Student: The target is the plasmid maintenance system killer from Halothermothrix orenii.

Target sequence: MILEFKSKKLLKLYTKHKKAQKKFGVKTARILVRRLNELQAFENLAQVPHKPPYRRHKLSGKYKGFFAVDVIGGYRIVFKPIIDSDRDIEEIPLHEINKIEIWEVTDYHD

Starting binder: MSLIDEVAKEIEEHFKTNPKILKRIIRYVKSQKGLSEKEKVKKLLDYIKMIALATKLALEEGERRLEKAAQ

Backbone model:
């Protein structure tokens, strides 16, 4: 899939590995880079497994219309589909989603 | 399975995936409307940095496995 990033600051966190290491630790930063590379390799969101190690799933509440995939140690990549139409994100088949916008990488507890 | 076979398999799979990603990214960036040529090059280089980092980390993991096997 094509990855876009919500901000230049977020993009620099992944293109400048030392920043990611300082924020997440060495192991998590390594797995994060691997997970992003794997997301680029998948042709569409339907190909991203619902099972471990990805555990791709929809989010709810304030993140309605967003998805997450796991990294390691409770960290996840939070992203939303990029759509060229006015269609409701909730109604779009996953196999039609081939562009995503990365919003954050966060340690989630709820 | 030998150590060389394990490492070679991991390297082969990594490079097989990267050419597919690179072709898709170049096509996407070239097609972007409203970007200057400099902005397109900058965007392409950012994607290349992400791929290069993934390659570097795959090589480092192979070296780590080599060191572990020598212990």
């Amino acid at each position: 899939m094509i990855l876009e990033f919500k901000s230049k600051k977020l993009l620099k966190l992944y293109t400048k590995h030392k920043k990611a290491q300082k924020k997440f630790g060495v192991k998590t930063a390594r797995i994060l880079v691997r997970r992003l590379n794997e997301l680029q390799a998948f042709e569409n969101l339907a190909q991203v497994p619902h099972k471990p190690p990805y555990r791709r799933h929809k989010l709810s509440g304030k993140y309605k219309g967003f998805f997450a995939v796991d990294v390691i140690g409770g960290y996840r990549i939070v992203f939303k589909p990029i759509i060229d139409s006015d269609r409701d994100i909730e109604e779009i088949p996953l196999h039609e989603i081939n562009k995503i916008e990365i919003w954050e990488v966060t340690d989630y507890h709820d | 399975m030998s150590l060389i076979d394990e490492v070679a398999k991991e390297i082969e799979e990594h490079f097989k995936t990267n050419p597919k990603i690179l072709k898709r990214i170049i096509r996407y960036v070239k097609s972007q409307k409203g970007l200057s040529e400099k902005e397109k090059v900058k965007k392409l280089l950012d994607y290349i940095k992400m791929i290069a980092l993934a390659t570097k980390l795959a090589l480092e993991e192979g070296e780590r496995r080599l060191e572990k096997a020598a212990q």

Every structure and binding outcome here is predicted rather than measured.

Would you expect the first trial's edit, Y28->D, to loosen the binder's hold?

Tutor: Yes, the predicted hold loosens. Y28, on the binder's first helix, lies against target I2, E4 and K99 and hydrogen-bonds to E4. With aspartate, no reliable complex emerges, probably because the ring is gone and a negative charge faces E4.

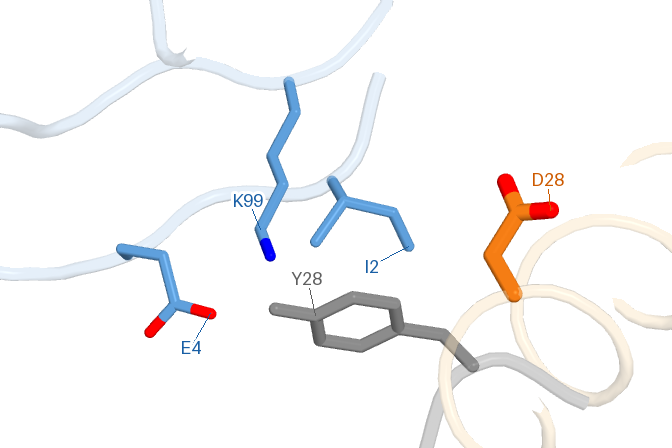
Y28->D beside target I2, E4 and K99, with the old side chain gray, the new one orange and target residues blue. Dashes in these pictures mark polar contacts in a single prediction; the discussion ignores those that don't recur across predictions.

Student: Does D46->N, on the second helix, compromise recognition?

Tutor: No, predicted recognition is about the same. D46 rests on target L11, while asparagine only grazes L11 and T15. Neither the charge nor that contact seems essential.

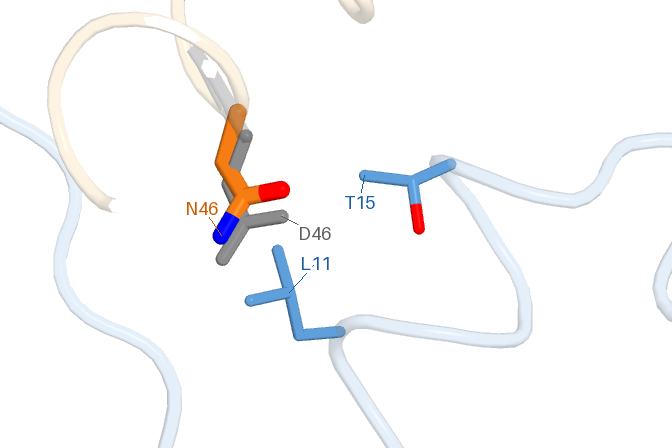
D46->N with target L11 and T15.

Student: Does Y28->M disrupt association?

Tutor: Yes, predicted association suffers, and the binder's placement becomes uncertain. Methionine is hydrophobic, but it presumably cannot replace tyrosine's flat ring or its hydrogen bond to target E4.

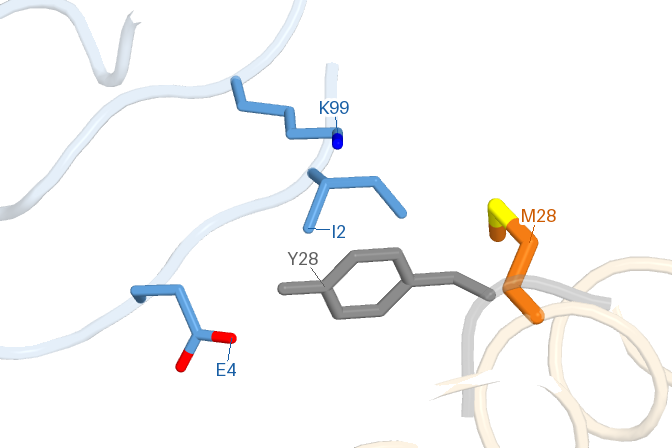
Y28->M laid onto the earlier design's pose, with target I2, E4 and K99.

Student: Would you expect M50->D to loosen the hold?

Tutor: Yes, the modelled hold is far weaker. M50, on the second helix, nestles against target F5, and the variant finds no convincing pose. A short, charged side chain likely suits this greasy spot poorly.

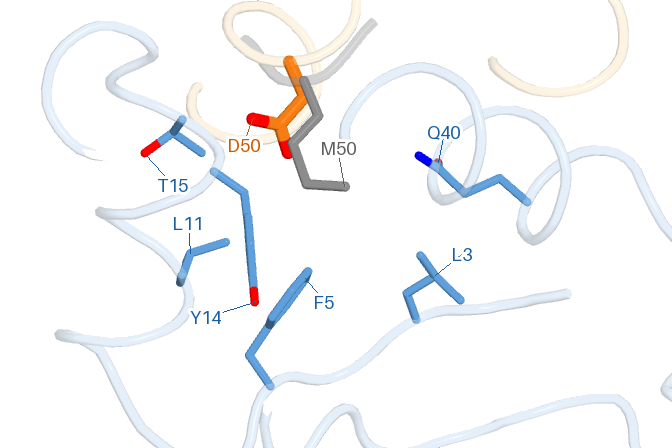
M50->D laid onto the earlier design's pose, with target L3, F5, L11, Y14, T15 and Q40.

Student: Does L53->V compromise recognition?

Tutor: No, computed recognition hardly changes. Valine keeps this second-helix position's contacts with target H17 and V33 and adds T15, so a smaller hydrophobic residue appears sufficient. Elsewhere, binder M50 meets target Y14 and binder K56 meets target H17, though binder R65 nears the like-charged target R30.

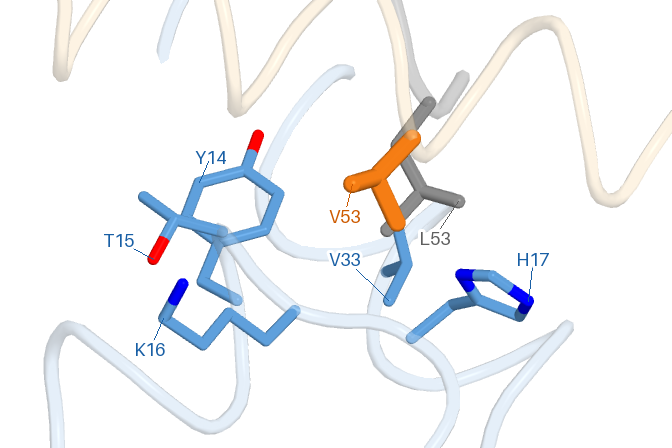
L53->V with target Y14, T15, K16, H17 and V33.

Student: Does I25->S disrupt association?

Tutor: No, predicted association improves, and this becomes the running best. I25, on the first helix, only brushes target I2 and Q40, and serine brushes just I2. Binder M50 gains target Y14, while binder D46 and Y47 lose their packing against target L11 and L3, respectively. These shifts don't clearly explain the gain.

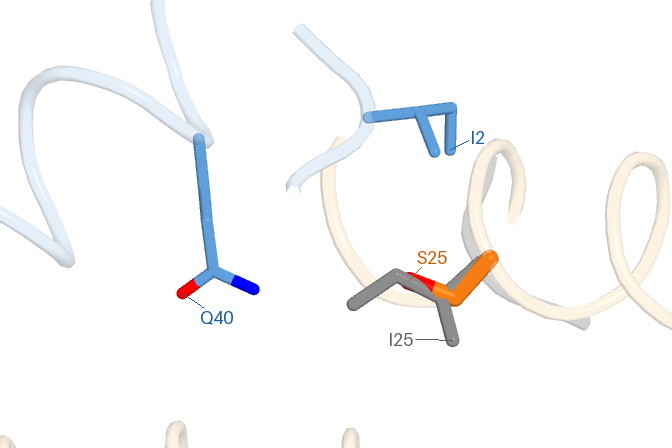
I25->S with target I2 and Q40.

Student: With S25 in place, would you expect A54->G to loosen the hold?

Tutor: Yes, it loosens in the prediction. The methyl group of A54, on the second helix, sits against target N37, whereas glycine scarcely reaches N37 or V33. Glycine may both leave a gap and destabilize the helix.

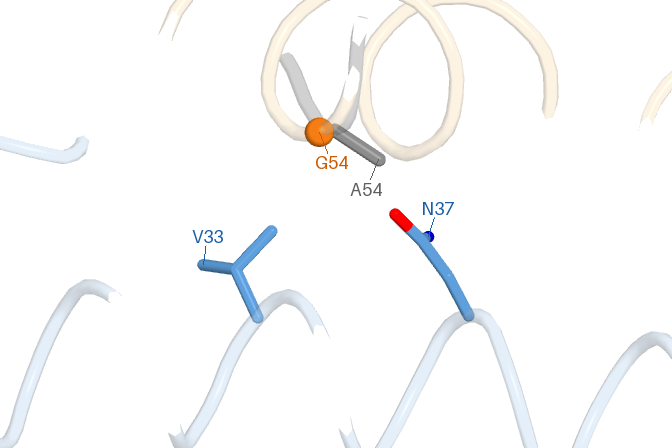
A54->G with target V33 and N37.

Student: Does I21->M compromise recognition?

Tutor: Yes, predicted recognition declines. Both side chains contact target Q40 and A41 from the first helix. Binder R24 gains a hydrogen bond to the backbone of target A41 but leaves target I2. The contacts give no clear cause, though branched isoleucine may fit more snugly.

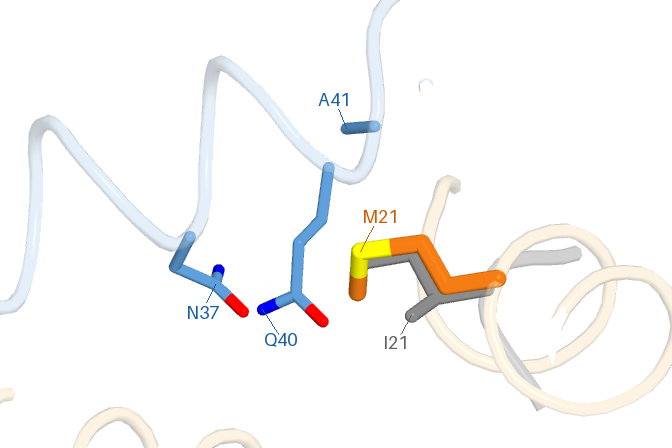
I21->M with target N37, Q40 and A41.

Student: Does M50->Y disrupt association?

Tutor: Yes, severely, according to the prediction. In the running best, M50 fits against target F5, Y14 and T15, while tyrosine yields no dependable pose. Its rigid ring probably cannot settle where a flexible chain does.

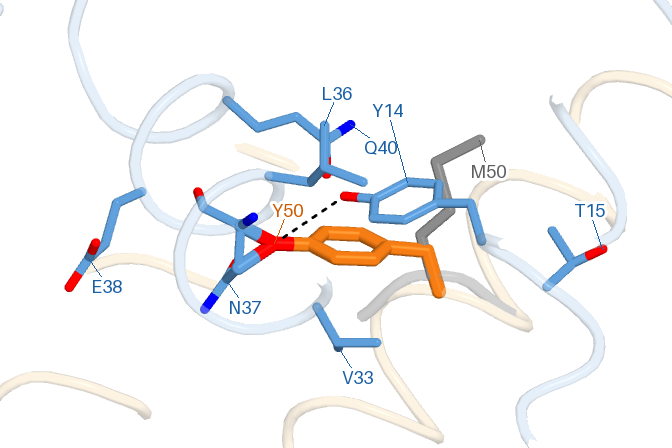
M50->Y with target Y14, T15, V33, L36, N37, E38 and Q40.

Student: Would you expect I21->G to loosen the hold?

Tutor: Yes, the computed hold weakens. Glycine hardly reaches target Q40 and A41, and binder R24, A54 and L57 lose contact with target I2, N37 and H17, respectively. Binder E10 gains a salt bridge to target R30, and binder T17 meets target E38, but binder E13 approaches that same negative residue. Isoleucine's shape seems to help seat the binder.

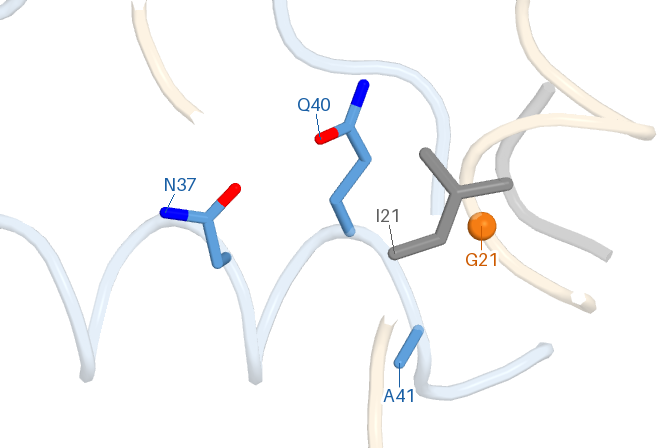
I21->G with target N37, Q40 and A41.

Student: Does M50->T compromise recognition?

Tutor: Yes, predicted recognition falls sharply, with no trustworthy pose. Threonine is likely too short and polar to span target F5, Y14 and T15. All three replacements suggest a need for methionine's long, pliable, nonpolar chain.

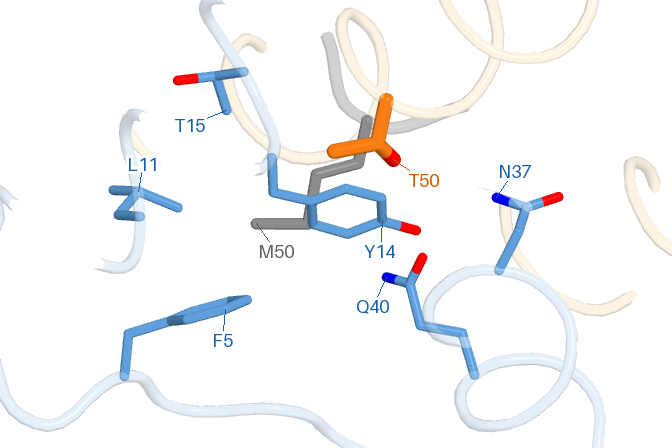
M50->T with target F5, L11, Y14, T15, N37 and Q40.

Student: Does K43->F disrupt association?

Tutor: Yes, modelled association is far worse. K43, on the second helix, forms a salt bridge with target E4. Phenylalanine cannot pair with that charge, which may be why the variant has no well-defined placement.

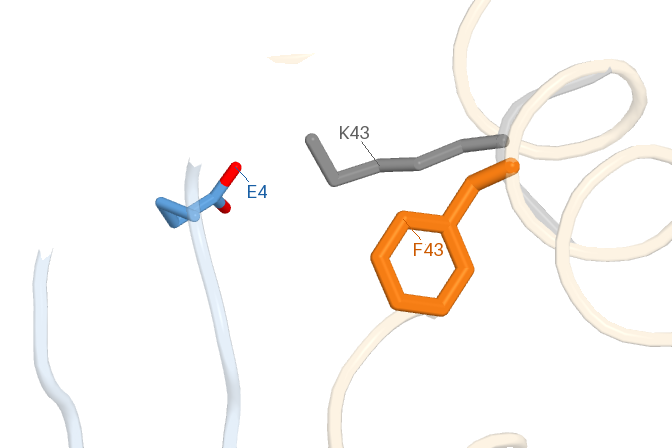
K43->F laid onto the earlier design's pose, with target E4.

Student: Would you expect L53->A to loosen the hold?

Tutor: No, the predicted hold is roughly unchanged. Leucine leans on target Y14, H17 and V33, while alanine only skims those and T15. Other binder residues may compensate: K56 contacts target H17, E60 hydrogen-bonds to it, and D46 regains target L11.

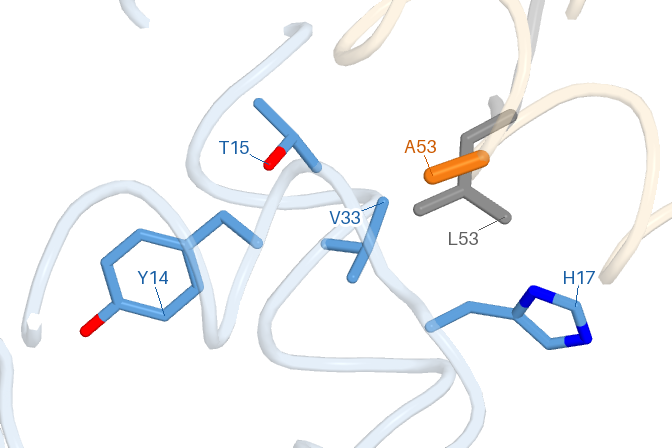
L53->A with target Y14, T15, H17 and V33.

Student: Does L53->W compromise recognition?

Tutor: Yes, computed recognition worsens. Tryptophan keeps target H17 and V33 but loses Y14. Since alanine manages with little contact, excess bulk is a likelier cause than that loss.

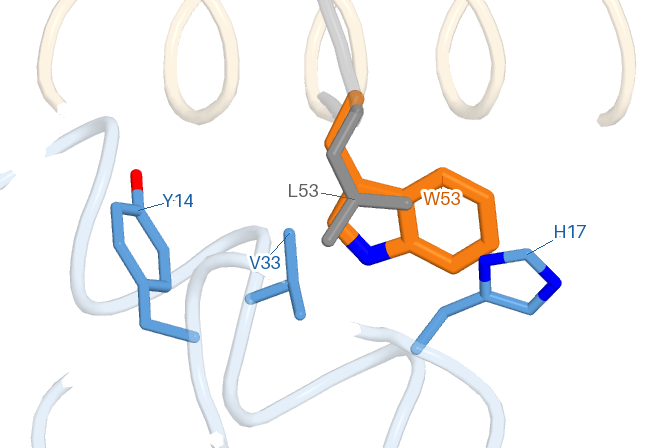
L53->W with target Y14, H17 and V33.

Student: Does L53->K disrupt association?

Tutor: Yes, predicted association weakens. Lysine retains target Y14, H17 and V33 and adds K16, and binder D46 regains target L11. The extra contact may come at a price, since it brings a positive side chain up to a target lysine.

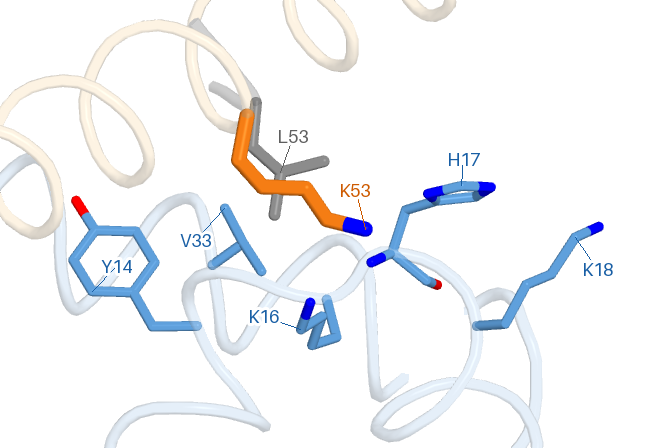
L53->K with target Y14, K16, H17, K18 and V33.

Student: Would you expect N18->Q to loosen the hold?

Tutor: No, the modelled hold tightens greatly, making this the running best. N18, on the first helix, is only just in contact with target N37, whereas glutamine hydrogen-bonds to it. One extra methylene plausibly brings the amide within reach. Binder R64 also comes against target R30.

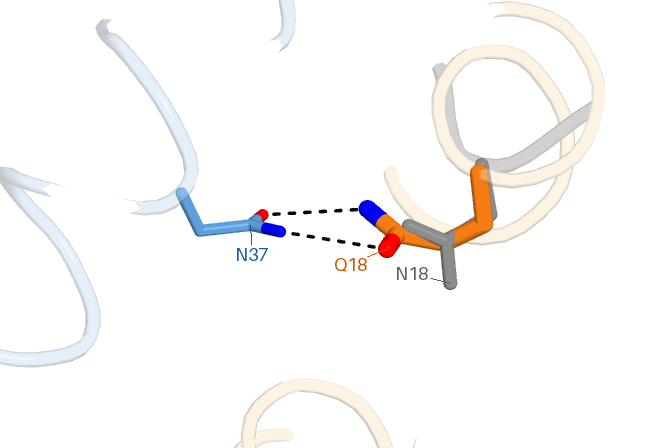
N18->Q with target N37.

Student: On top of S25 and Q18, does K49->D compromise recognition?

Tutor: No, predicted recognition improves, and this becomes the running best. Both side chains rest on target T15 from the second helix, and binder R64 stops packing against target R30. No new salt bridge explains the gain, but T15 lies in a lysine-rich stretch that may prefer a negative neighbor.

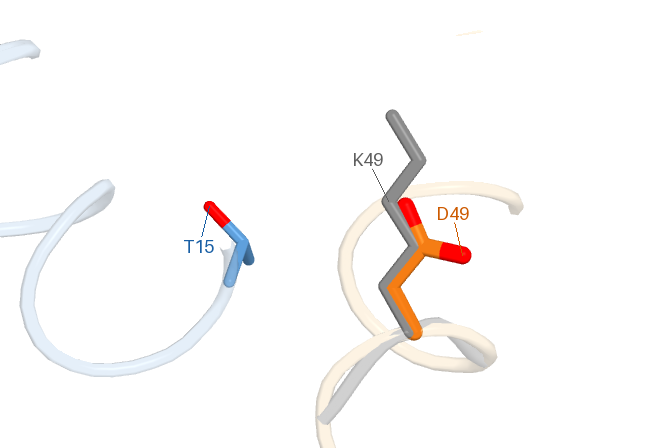
K49->D with target T15.

Student: Which design is best overall?

Tutor: The one carrying I25->S, N18->Q and K49->D. It is predicted to bind far better than the start, with a confidently modelled interface.

Final binder: MSLIDEVAKEIEEHFKTQPKILKRSIRYVKSQKGLSEKEKVKKLLDYIDMIALATKLALEEGERRLEKAAQ

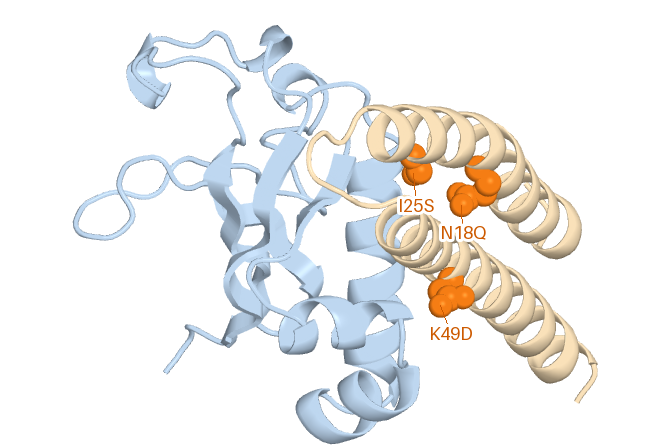
The whole final complex, with the target pale blue, the binder pale orange and side chains that differ from the start as orange spheres.

Student: What does this target want from a binder?

Tutor: The predictions favor methionine at binder position 50, against target F5, Y14 and T15, and two partners for target E4: tyrosine at 28 and lysine at 43. Around target N37, Q40 and A41, they favor glutamine at 18 for its hydrogen bond, with isoleucine at 21 and alanine at 54 for packing. Serine is preferred to isoleucine at 25, and aspartate to lysine at 49. Position 53 accepts leucine, valine or alanine, and 46 accepts aspartate or asparagine.

Binder R24 and Y47 also hydrogen-bond to the target's backbone, binder L57 lies against target H17, R30 and V33, and binder E61 pairs with target R30, though no trial tests these positions.

The predictions argue against glycine at 21 or 54, methionine at 21, bulk or positive charge at 53, and losing the ring at 28. Above all, they warn against giving up the binder's M50 or K43.